# Side-chain requirements for an antibody Fv against a fasciclin domain

The site on this Bacteroidota fasciclin domain-containing protein posed a problem of mixed chemistry: lysines lay beside acidic and nonpolar residues, so a binder had to cover surface without leaving charges unpaired. All structures and binding outcomes described here were computed, and none was measured.

Target sequence: DHKTLVTAVQTAGLVDVLSNAGPFTVFAPTDAAFGALPKGTVEDLLKEKNRDKLTDILQYHVAVAGYPAEVLTDGRILSMVNGGSATISNKDGVIMINDAKVVASVKASNGIVHVIDKVILPKAQ

Starting Fv: VH: EVKLEESGGGLVQPGGSMKLSCVASGFTDFIYGMNWVRQSPEKGLEWVAEITKKDGEIVTYYAESVKGRFTISSDKSKRSVYLQMNNLRAEDTGIYFCSLLNTDFDYWGQGTLVTVSS VL: QAVVTQESALTTSPGETVTLTCRSSTGPDEILQIANWVQEKPDHLFTGLIGGTDDRTPGVPARFSGSLIGDKAALTITGAQTDDEAIYFCALFEPKEIVFGGGTKLTVL

Modelled complex:
């Protein structure tokens, strides 16, 4: 259910960094979340010329610290690995990062993974 | 040289059916991102349908105006893409182009005229 | 449903640089916007120019280039020629459809 994310991480050369980094928090979009992007977007991002853009987007999905679900409180601002910020909302138990809904949380050996239903995007430069 | 050639257009009555064909040549690999686009004086260019591959599987997309009436298909061995059009309406009148619209290329055929009129 | 807006007409002169633009009504996600550009000449002769926002289709002269400028896709003709007089359409990729603009008539005087 995360085949697109795995391919993107491999193409950007981030496998070793994410495997050894920690503690970190990954906001992992599902394959359905990638499918809601414009047609051809994933294929275009995987081109060599877009490596830096792909890396920036992927790093925006990783927070610099461990954030289990219980500390994702309404209004919290997370610092993302690409240098950007993301805003948490938590209303009636529904956790959002920006406009993406957290649908599951999984503790991994080197961090925390929150499954999200949309791809989150850094601001365009 | 990439070449796209459409055929199968003509005059048809409302409620009728017609099948358009597009033959592609000059490509070295499987063609993906093949589309039908139509042009009319009233609506300009209007995308109609796409057939492509995603994760090794054939995927089709349709404009809302033709869903349930039109079917796009392909025959890789003949390097051909087809558009089966059923229950045709006057607003389907136009010049139909076969087009390769993907993130690498933009190629167009010369078009085939479809006139839906009683 | 997205509406795609282009300038209706532009005029330039041989040798000048001209930029045509294309904007989606849903437009704020410009980092991922994908646009194609096609040229139409009389008798409905369409020639594809740009795929994937900035990839020139093989055989297209180098004076044609595609880019993103802010929330718009752009086609730039550097050193316009008289035979560049044509109608130029953009096509924006959406999740389940492709949407064409109304076309820009470019006059080269």
């Amino acid at each position: 259910d995360h085949k697109t994310l795995v391919t993107a991480v491999q193409t950007a050369g981030l496998v070793d960094v994410l495997s050894n980094a920690g503690p970190f928090t990954v906001f992992a979009p599902t394959d359905a979340a990638f499918g809601a992007l414009p047609k051809g977007t994933v294929e275009d991002l995987l081109k060599e010329k877009n490596r830096d853009k792909l890396t920036d987007i992927l790093q925006y999905h990783v927070a610099v610290a461990g954030y289990p679900a219980e500390v994702l409180t309404d209004g919290r601002i997370l610092s993302m690995v690409n240098g950007g910020s993301a805003t948490i909302s938590n209303k009636d138990g529904v956790i959002m990062i920006n406009d993406a809904k957290v649908v599951a949380s999984v503790k991994a050996s080197n961090g925390i993974v929150h499954v999200i239903d949309k791809v989150i995007l850094p601001k365009a430069q | 040289e990439v070449k796209l050639e459409e055929s199968g257009g003509g005059l048809v009555q409302p409620g009728g059916s017609m099948k358009l064909s597009c033959v592609a040549s000059g490509f070295t690999d499987f063609i993906y991102g093949m589309n039908w686009v139509r042009q009319s004086p009233e609506k300009g260019l209007e995308w109609v349908a796409e057939i492509t591959k995603k994760d090794g599987e054939i995927v089709t997309y349709y404009a809302e105006s033709v869903k349930g009436r039109f079917t796009i298909s392909s025959d890789k061995s003949k390097r051909s893409v087809y558009l089966q059009m059923n229950n045709l309406r006057a607003e389907d009148t136009g010049i139909y182009f076969c087009s390769l619209l993907n993130t690498d290329f933009d190629y167009w055929g010369q078009g085939t005229l479809v006139t839906v009129s009683s | 449903q997205a509406v795609v807006t282009q300038e209706s007409a532009l005029t330039t002169s041989p040798g000048e640089t001209v930029t045509l633009t294309c904007r989606s009504s849903t437009g704020p996600d410009e980092i991922l916007q994908i646009a194609n550009w096609v040229q139409e000449k009389p008798d409905h002769l369409f020639t594809g120019l740009i795929g994937g926002t900035d990839d020139r289709t093989p055989g297209v002269p180098a004076r044609f280039s595609g880019s993103l400028i802010g929330d718009k896709a752009a086609l730039t003709i550097t050193g316009a020629q008289t035979d560049d007089e044509a109608i130029y359409f953009c096509a924006l990729f959406e999740p389940k459809e492709i949407v064409f603009g109304g076309g820009t008539k470019l006059t080269v005087l």

Numbering is sequential along each chain. Binder residues carry a VH or VL label, and unlabelled residues belong to the target. Each candidate was made from the template, the best design up to that point.

## 1. VL 32 and 34

Mutating VL leucine 32 to glutamine and VL isoleucine 34 to aspartate caused a large predicted loss. In CDR-L1, VL Leu32 had rested against Leu37, Thr41, Leu45 and Leu121, and VL Ile34 against Thr41 and Asp44. No reliable pose emerged. Polar replacements probably sacrificed packing, and the new carboxylate may have repelled Asp44.

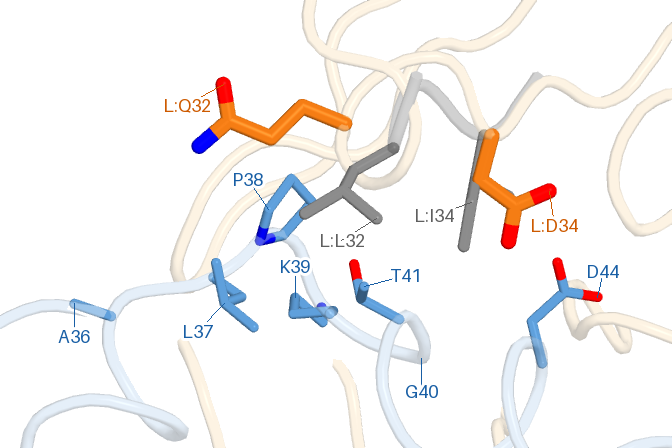
VL Gln32 and VL Asp34 laid onto the template's pose near Leu37, Thr41 and Asp44, with old side chains gray, new ones orange and target residues blue. Dashes in these pictures mark polar contacts in a single prediction; the description keeps to bonds found in a majority of the models.

## 2. VL 54 and 95

With VL aspartate 54 to tyrosine and VL proline 95 to phenylalanine, the modelled interaction got weaker. VL Tyr54 gave up the salt bridge to Lys49, while VL Phe95 kept Ala36 but lost Leu37 and Pro38. The neighbouring bridge from VL Asp55 to Lys47 also disappeared, so poorer charge pairing plausibly contributed.

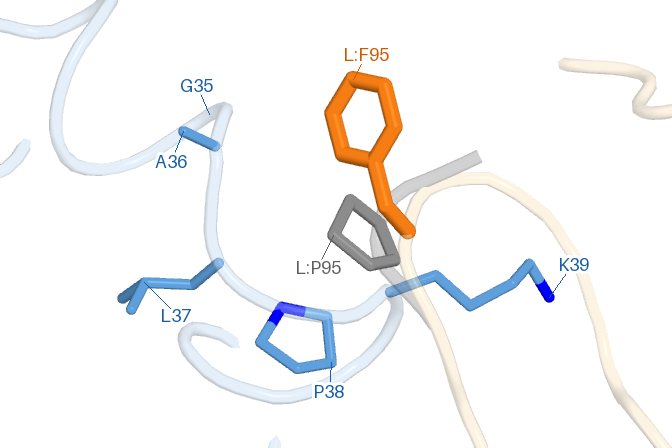
VL proline 95 to phenylalanine, with Ala36, Leu37 and Pro38.

## 3. VL 52 and 55

VL glycine 52 to alanine and VL aspartate 55 to tyrosine brought a large predicted loss. In CDR-L2, VL Gly52 had only grazed Asp44, whereas VL Asp55 had paired with Lys47 and Lys49 despite lying near Asp44. The candidate could not be placed confidently, but removing that carboxylate was a plausible cause.

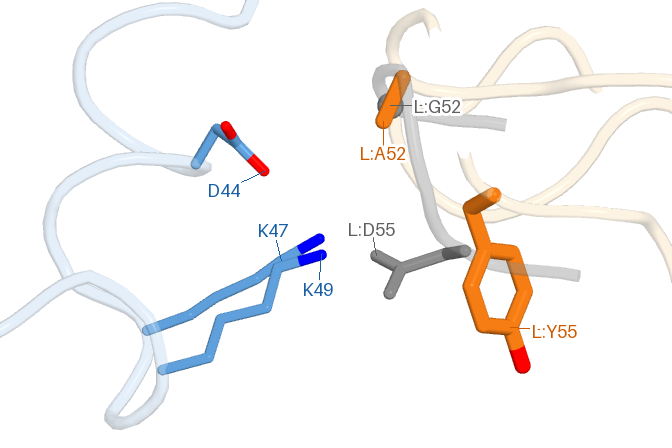
The VL Ala52 and VL Tyr55 mutations, with Asp44, Lys47 and Lys49.

## 4. VH 104 and VL 94

The modelled interaction weakened after mutation of VH aspartate 104 to glycine and VL glutamate 94 to glutamine. The new pose was uncertain. Glycine could not replace the salt bridge from VH Asp104 to Lys47, whereas glutamine could in principle preserve the backbone hydrogen bond from VL Glu94 to Lys39.

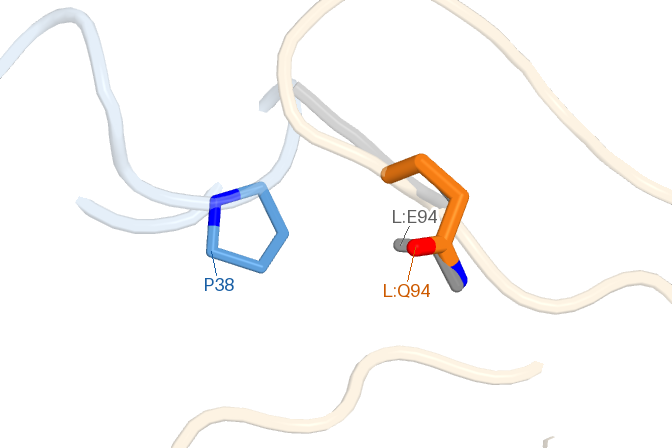
VL glutamate 94 to glutamine, with Pro38.

## 5. VL 32 and 34

VL leucine 32 to alanine with VL isoleucine 34 to serine made the modelled interaction much weaker. No dependable pose was found. Neither mutation added charge, which suggested that losing nonpolar bulk against Leu37, Thr41, Leu121 and their neighbours was itself costly.

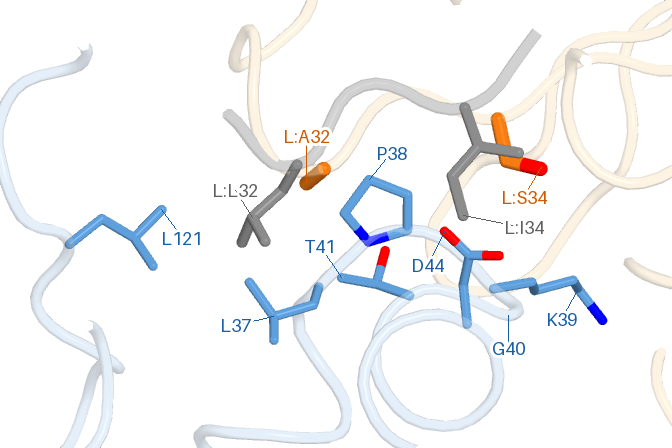
The VL Ala32 and VL Ser34 mutations, with Leu37, Thr41, Asp44 and Leu121.

## 6. VH 50 and VL 29

Changing VH glutamate 50 to phenylalanine and VL aspartate 29 to tyrosine produced a large predicted loss. VH Glu50, in CDR-H2, had formed a salt bridge with Lys39, while VL Asp29 had scarcely reached Leu121. The geometry was unresolved, but Lys39 may have been left without a countercharge.

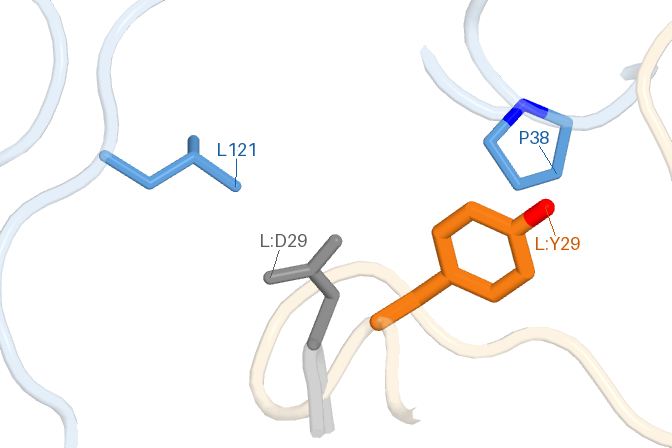
VL aspartate 29 to tyrosine, with Pro38 and Leu121.

## 7. VL 33 and 93

VL glutamine 33 to isoleucine and VL phenylalanine 93 to alanine gave a predicted gain, and this candidate became the template. VL 33 made no stable target contact in either form. In CDR-L3, VL Ala93 kept Lys39 and added Pro38, which VL Leu32 also reached while leaving Thr41. Packing on Ala124 and a hydrogen bond to Lys53 were lost. Removing the ring may have let the loops settle around Pro38, although neither mutation was tested alone.

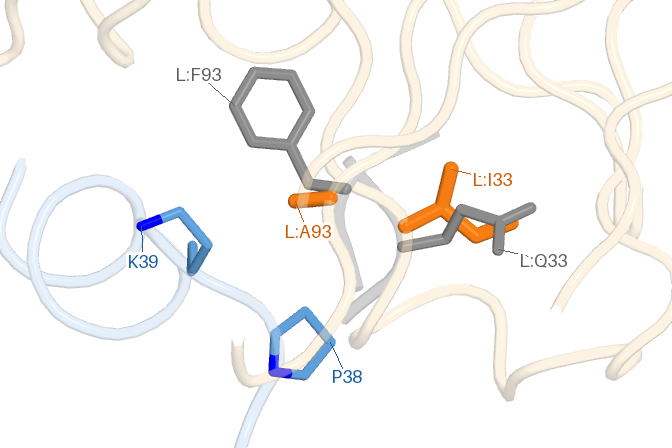
The VL Ile33 and VL Ala93 mutations, with Pro38 and Lys39.

## 8. VH 103 and VL 55

Combining VH threonine 103 to tryptophan with VL aspartate 55 to tyrosine weakened the modelled interaction greatly. VH Thr103, in CDR-H3, had lain against Gly40 and Asp44, with a backbone hydrogen bond to Lys47. With no trustworthy pose, crowding by tryptophan could not be distinguished from loss of the VL Asp55 salt bridges.

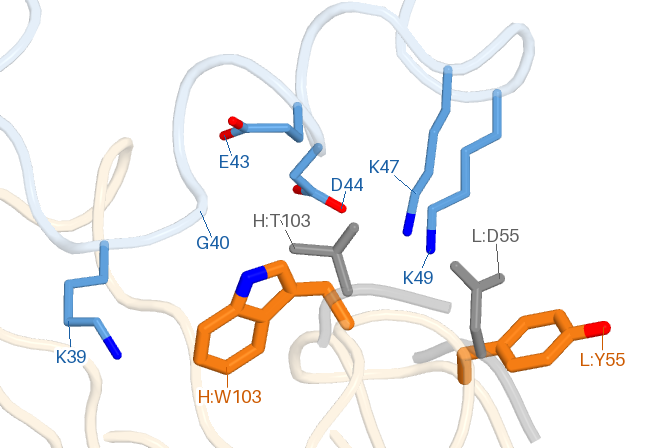
The VH Trp103 and VL Tyr55 mutations, with Gly40, Asp44, Lys47 and Lys49.

## 9. VH 103 and VL 94

VH threonine 103 to leucine and VL glutamate 94 to glycine left the modelled interaction essentially unchanged, and the template was kept. VH Leu103 extended its packing to Glu43 and Lys47, perhaps offset by VL Ala93 losing Pro38 and Lys39. Both mutated positions retained their backbone hydrogen bonds, which need no particular side chain.

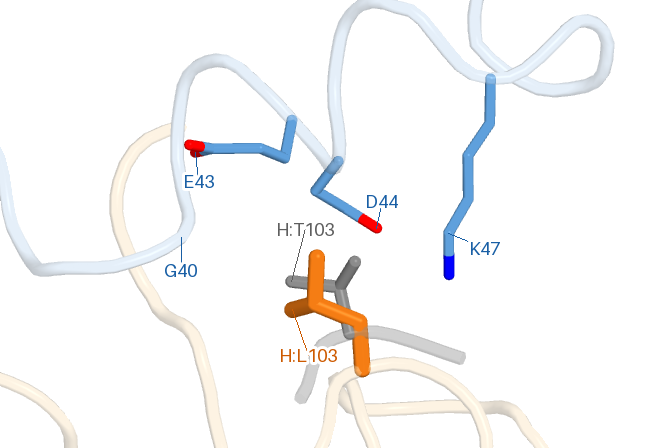
VH threonine 103 to leucine, with Gly40, Glu43, Asp44 and Lys47.

## 10. VL 30 and 31

Mutating VL glutamate 30 to tyrosine and VL isoleucine 31 to tyrosine led to a predicted loss. Both rings reached Lys53, and VL Tyr31 hydrogen-bonded to Asp56 while trading Leu121 for Pro122. However, VL Ile34 shifted from Asp44 to Gly40 and VL Ala93 lost Pro38, suggesting that bulk at the edge disturbed the central fit.

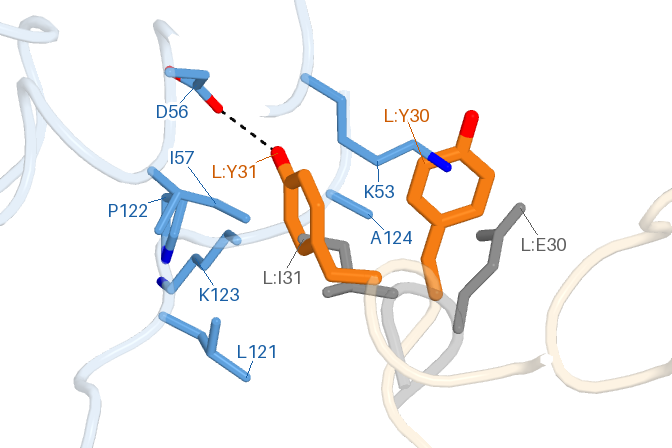
The VL Tyr30 and VL Tyr31 mutations, with Lys53, Asp56, Ile57, Pro122 and Ala124.

## 11. VL 31 and 55

With VL isoleucine 31 to alanine and VL aspartate 55 to leucine, the modelled interaction became much weaker. Alanine no longer reached Ile57 or Leu121, leucine merely brushed Lys47 and Lys49, and VH Thr103 lost its packing. Any relief of repulsion from Asp44 was apparently outweighed.

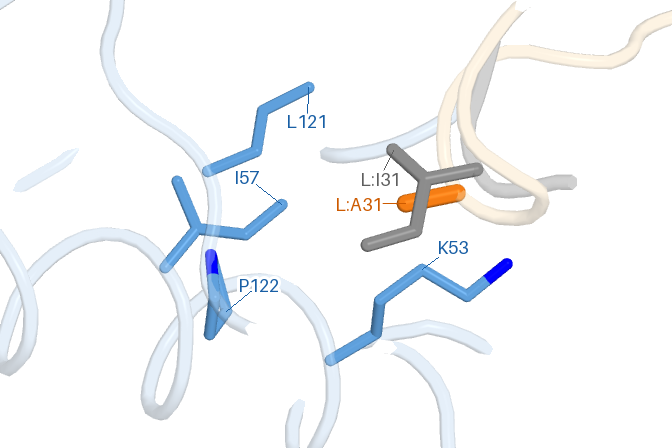
VL isoleucine 31 to alanine, with Lys53, Ile57 and Leu121.

## 12. VH 50 and VL 98

VH glutamate 50 to tyrosine and VL isoleucine 98 to aspartate resulted in a predicted loss. Lys39 switched its salt bridge from VH 50 to VL Asp98, lay against the tyrosine and gained a hydrogen bond with VH Asn35. VH Thr103 lost Asp44, but the contacts did not clearly explain the outcome.

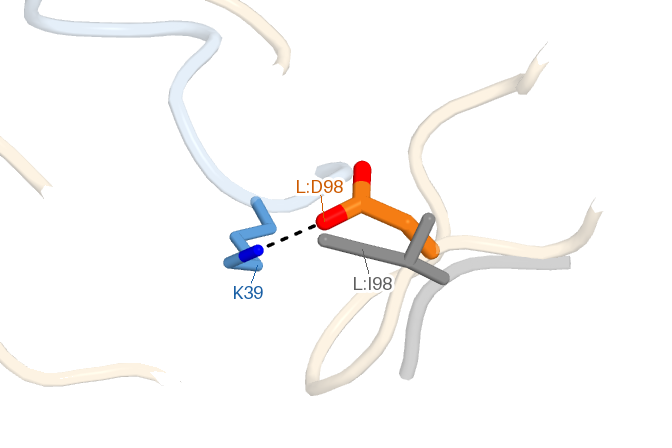
VL isoleucine 98 to aspartate, with Lys39.

## 13. VH 101 and VL 34

VH leucine 101 to isoleucine and VL isoleucine 34 to leucine made the modelled interaction stronger, and both entered the template. VH 101 had no persistent target contact before or after. VL Leu34 kept Asp44 and exchanged Thr41 for Gly40, while VL Ala93 lost Lys39. Leucine branches farther from the backbone and may have fitted this surface better, though an indirect contribution from VH Ile101 remained possible.

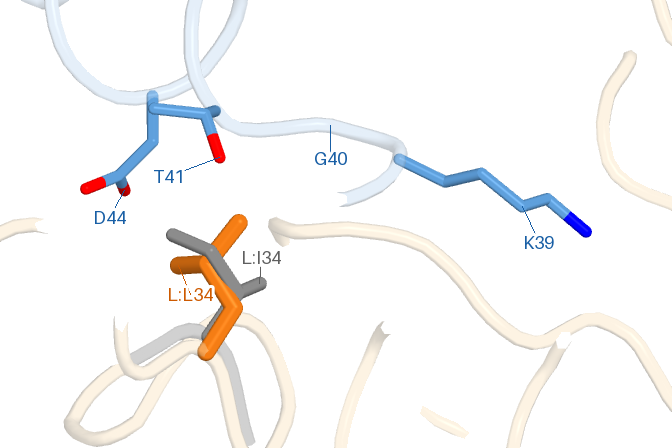
VL isoleucine 34 to leucine, with Gly40, Thr41 and Asp44.

## 14. VL 34 and 97

Changing VL leucine 34 to glycine and VL glutamate 97 to aspartate caused a large predicted loss. The complex had no well-defined pose. Because VL Glu97 had only skimmed Lys39, removal of the side chain covering Gly40 and Asp44 seemed the likelier cause.

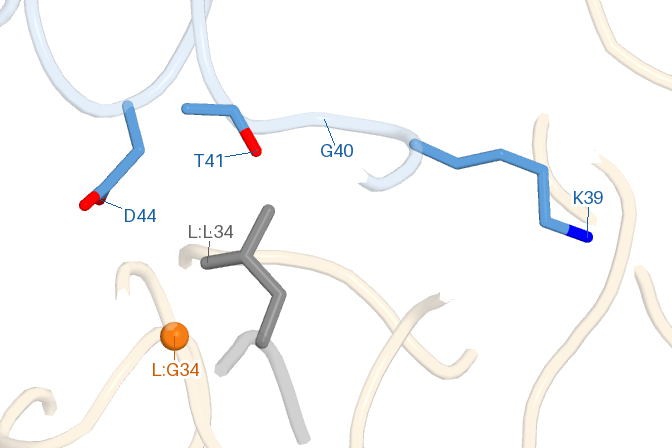
VL leucine 34 to glycine, with Gly40, Thr41 and Asp44.

## 15. VL 34 and 93

Reverting VL leucine 34 to isoleucine and VL alanine 93 to phenylalanine weakened the modelled interaction sharply. VL Ile34 touched Thr41 instead of Gly40 and Asp44, and VL Phe93 touched Lys39 instead of Pro38. VL Ile33 and VH Ile101 were still present, so the template's advantage appeared to depend on VL Leu34, VL Ala93 or both.

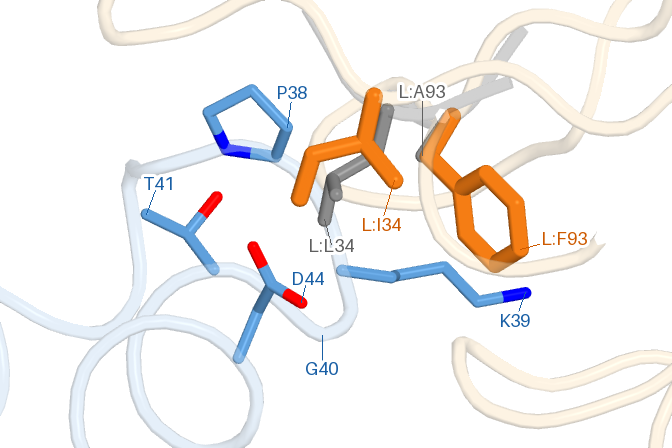
The VL Ile34 and VL Phe93 mutations, with Pro38, Lys39, Gly40, Thr41 and Asp44.

## 16. VL 32 and 34

VL leucine 32 to arginine with VL leucine 34 to alanine gave a large predicted loss. The leucines had covered Pro38, Leu121, Gly40 and Asp44. No convincing pose remained. Arginine probably suited the nonpolar patch poorly, and alanine was probably too short to maintain packing.

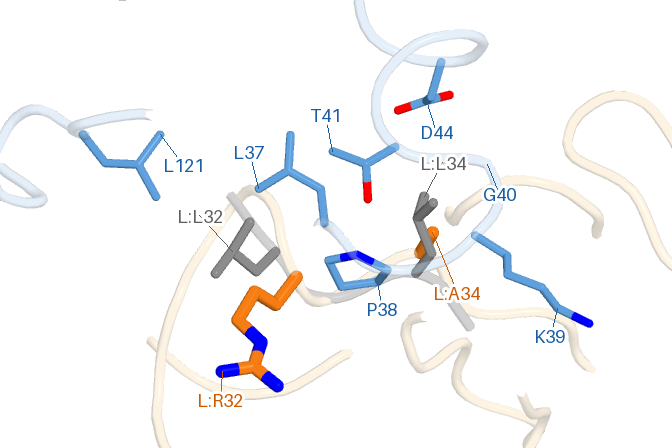
The VL Arg32 and VL Ala34 mutations, with Pro38, Gly40, Asp44 and Leu121.

## 17. VL 52 and 97

After mutation of VL glycine 52 to arginine and VL glutamate 97 to alanine, the modelled interaction got weaker. VL 97 stayed marginal to Lys39. VL Arg52 reached Asp44 but brought positive charge near Lys47, and VH Thr103 lost its packing and hydrogen bond, consistent with repulsion or crowding.

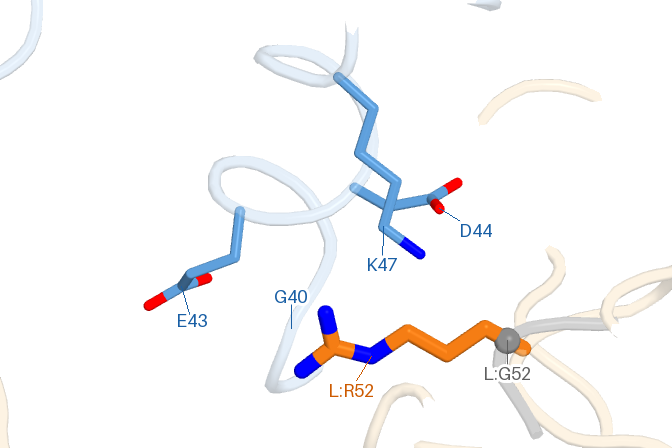
VL glycine 52 to arginine, with Gly40, Asp44 and Lys47.

## The resulting design and the site's preferences

Candidate 13 was the best overall, a large predicted gain over the start, with an interface modelled at moderate confidence. It carried VH leucine 101 to isoleucine, VL glutamine 33 to isoleucine, VL isoleucine 34 to leucine and VL phenylalanine 93 to alanine.

Final Fv: VH: EVKLEESGGGLVQPGGSMKLSCVASGFTDFIYGMNWVRQSPEKGLEWVAEITKKDGEIVTYYAESVKGRFTISSDKSKRSVYLQMNNLRAEDTGIYFCSLINTDFDYWGQGTLVTVSS VL: QAVVTQESALTTSPGETVTLTCRSSTGPDEILILANWVQEKPDHLFTGLIGGTDDRTPGVPARFSGSLIGDKAALTITGAQTDDEAIYFCALAEPKEIVFGGGTKLTVL

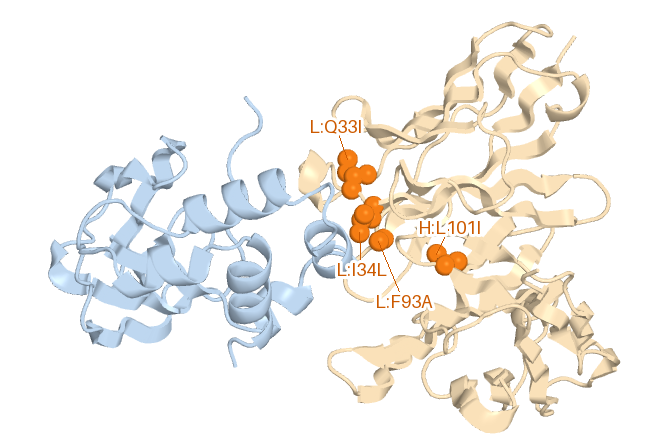
The whole final complex, with the target pale blue, the binder pale orange and side chains differing from the start as orange spheres.

Because mutations came in pairs, preferences at single positions remained inferences. The predictions favored acidic partners for the target's lysines: VH Glu50 for Lys39, VH Asp104 and VL Asp55 for Lys47, and VL Asp54 and VL Asp55 for Lys49. They also favored an aliphatic CDR-L1, with VL Ile31 against Ile57 and Leu121, VL Leu32 against Pro38 and Leu121, and VL Leu34 against Gly40 and Asp44. Compact VL Ala93 and VL Pro95 suited the stretch from Ala36 to Pro38, while VH 103 and VL 94 tolerated a joint change that preserved their backbone hydrogen bonds.

The predictions disfavored removing or relocating those acidic partners, placing small or polar residues at VL 32 and VL 34, and putting positive charge near Lys47. Every candidate that introduced an aromatic ring showed a predicted loss, even when it made new contacts.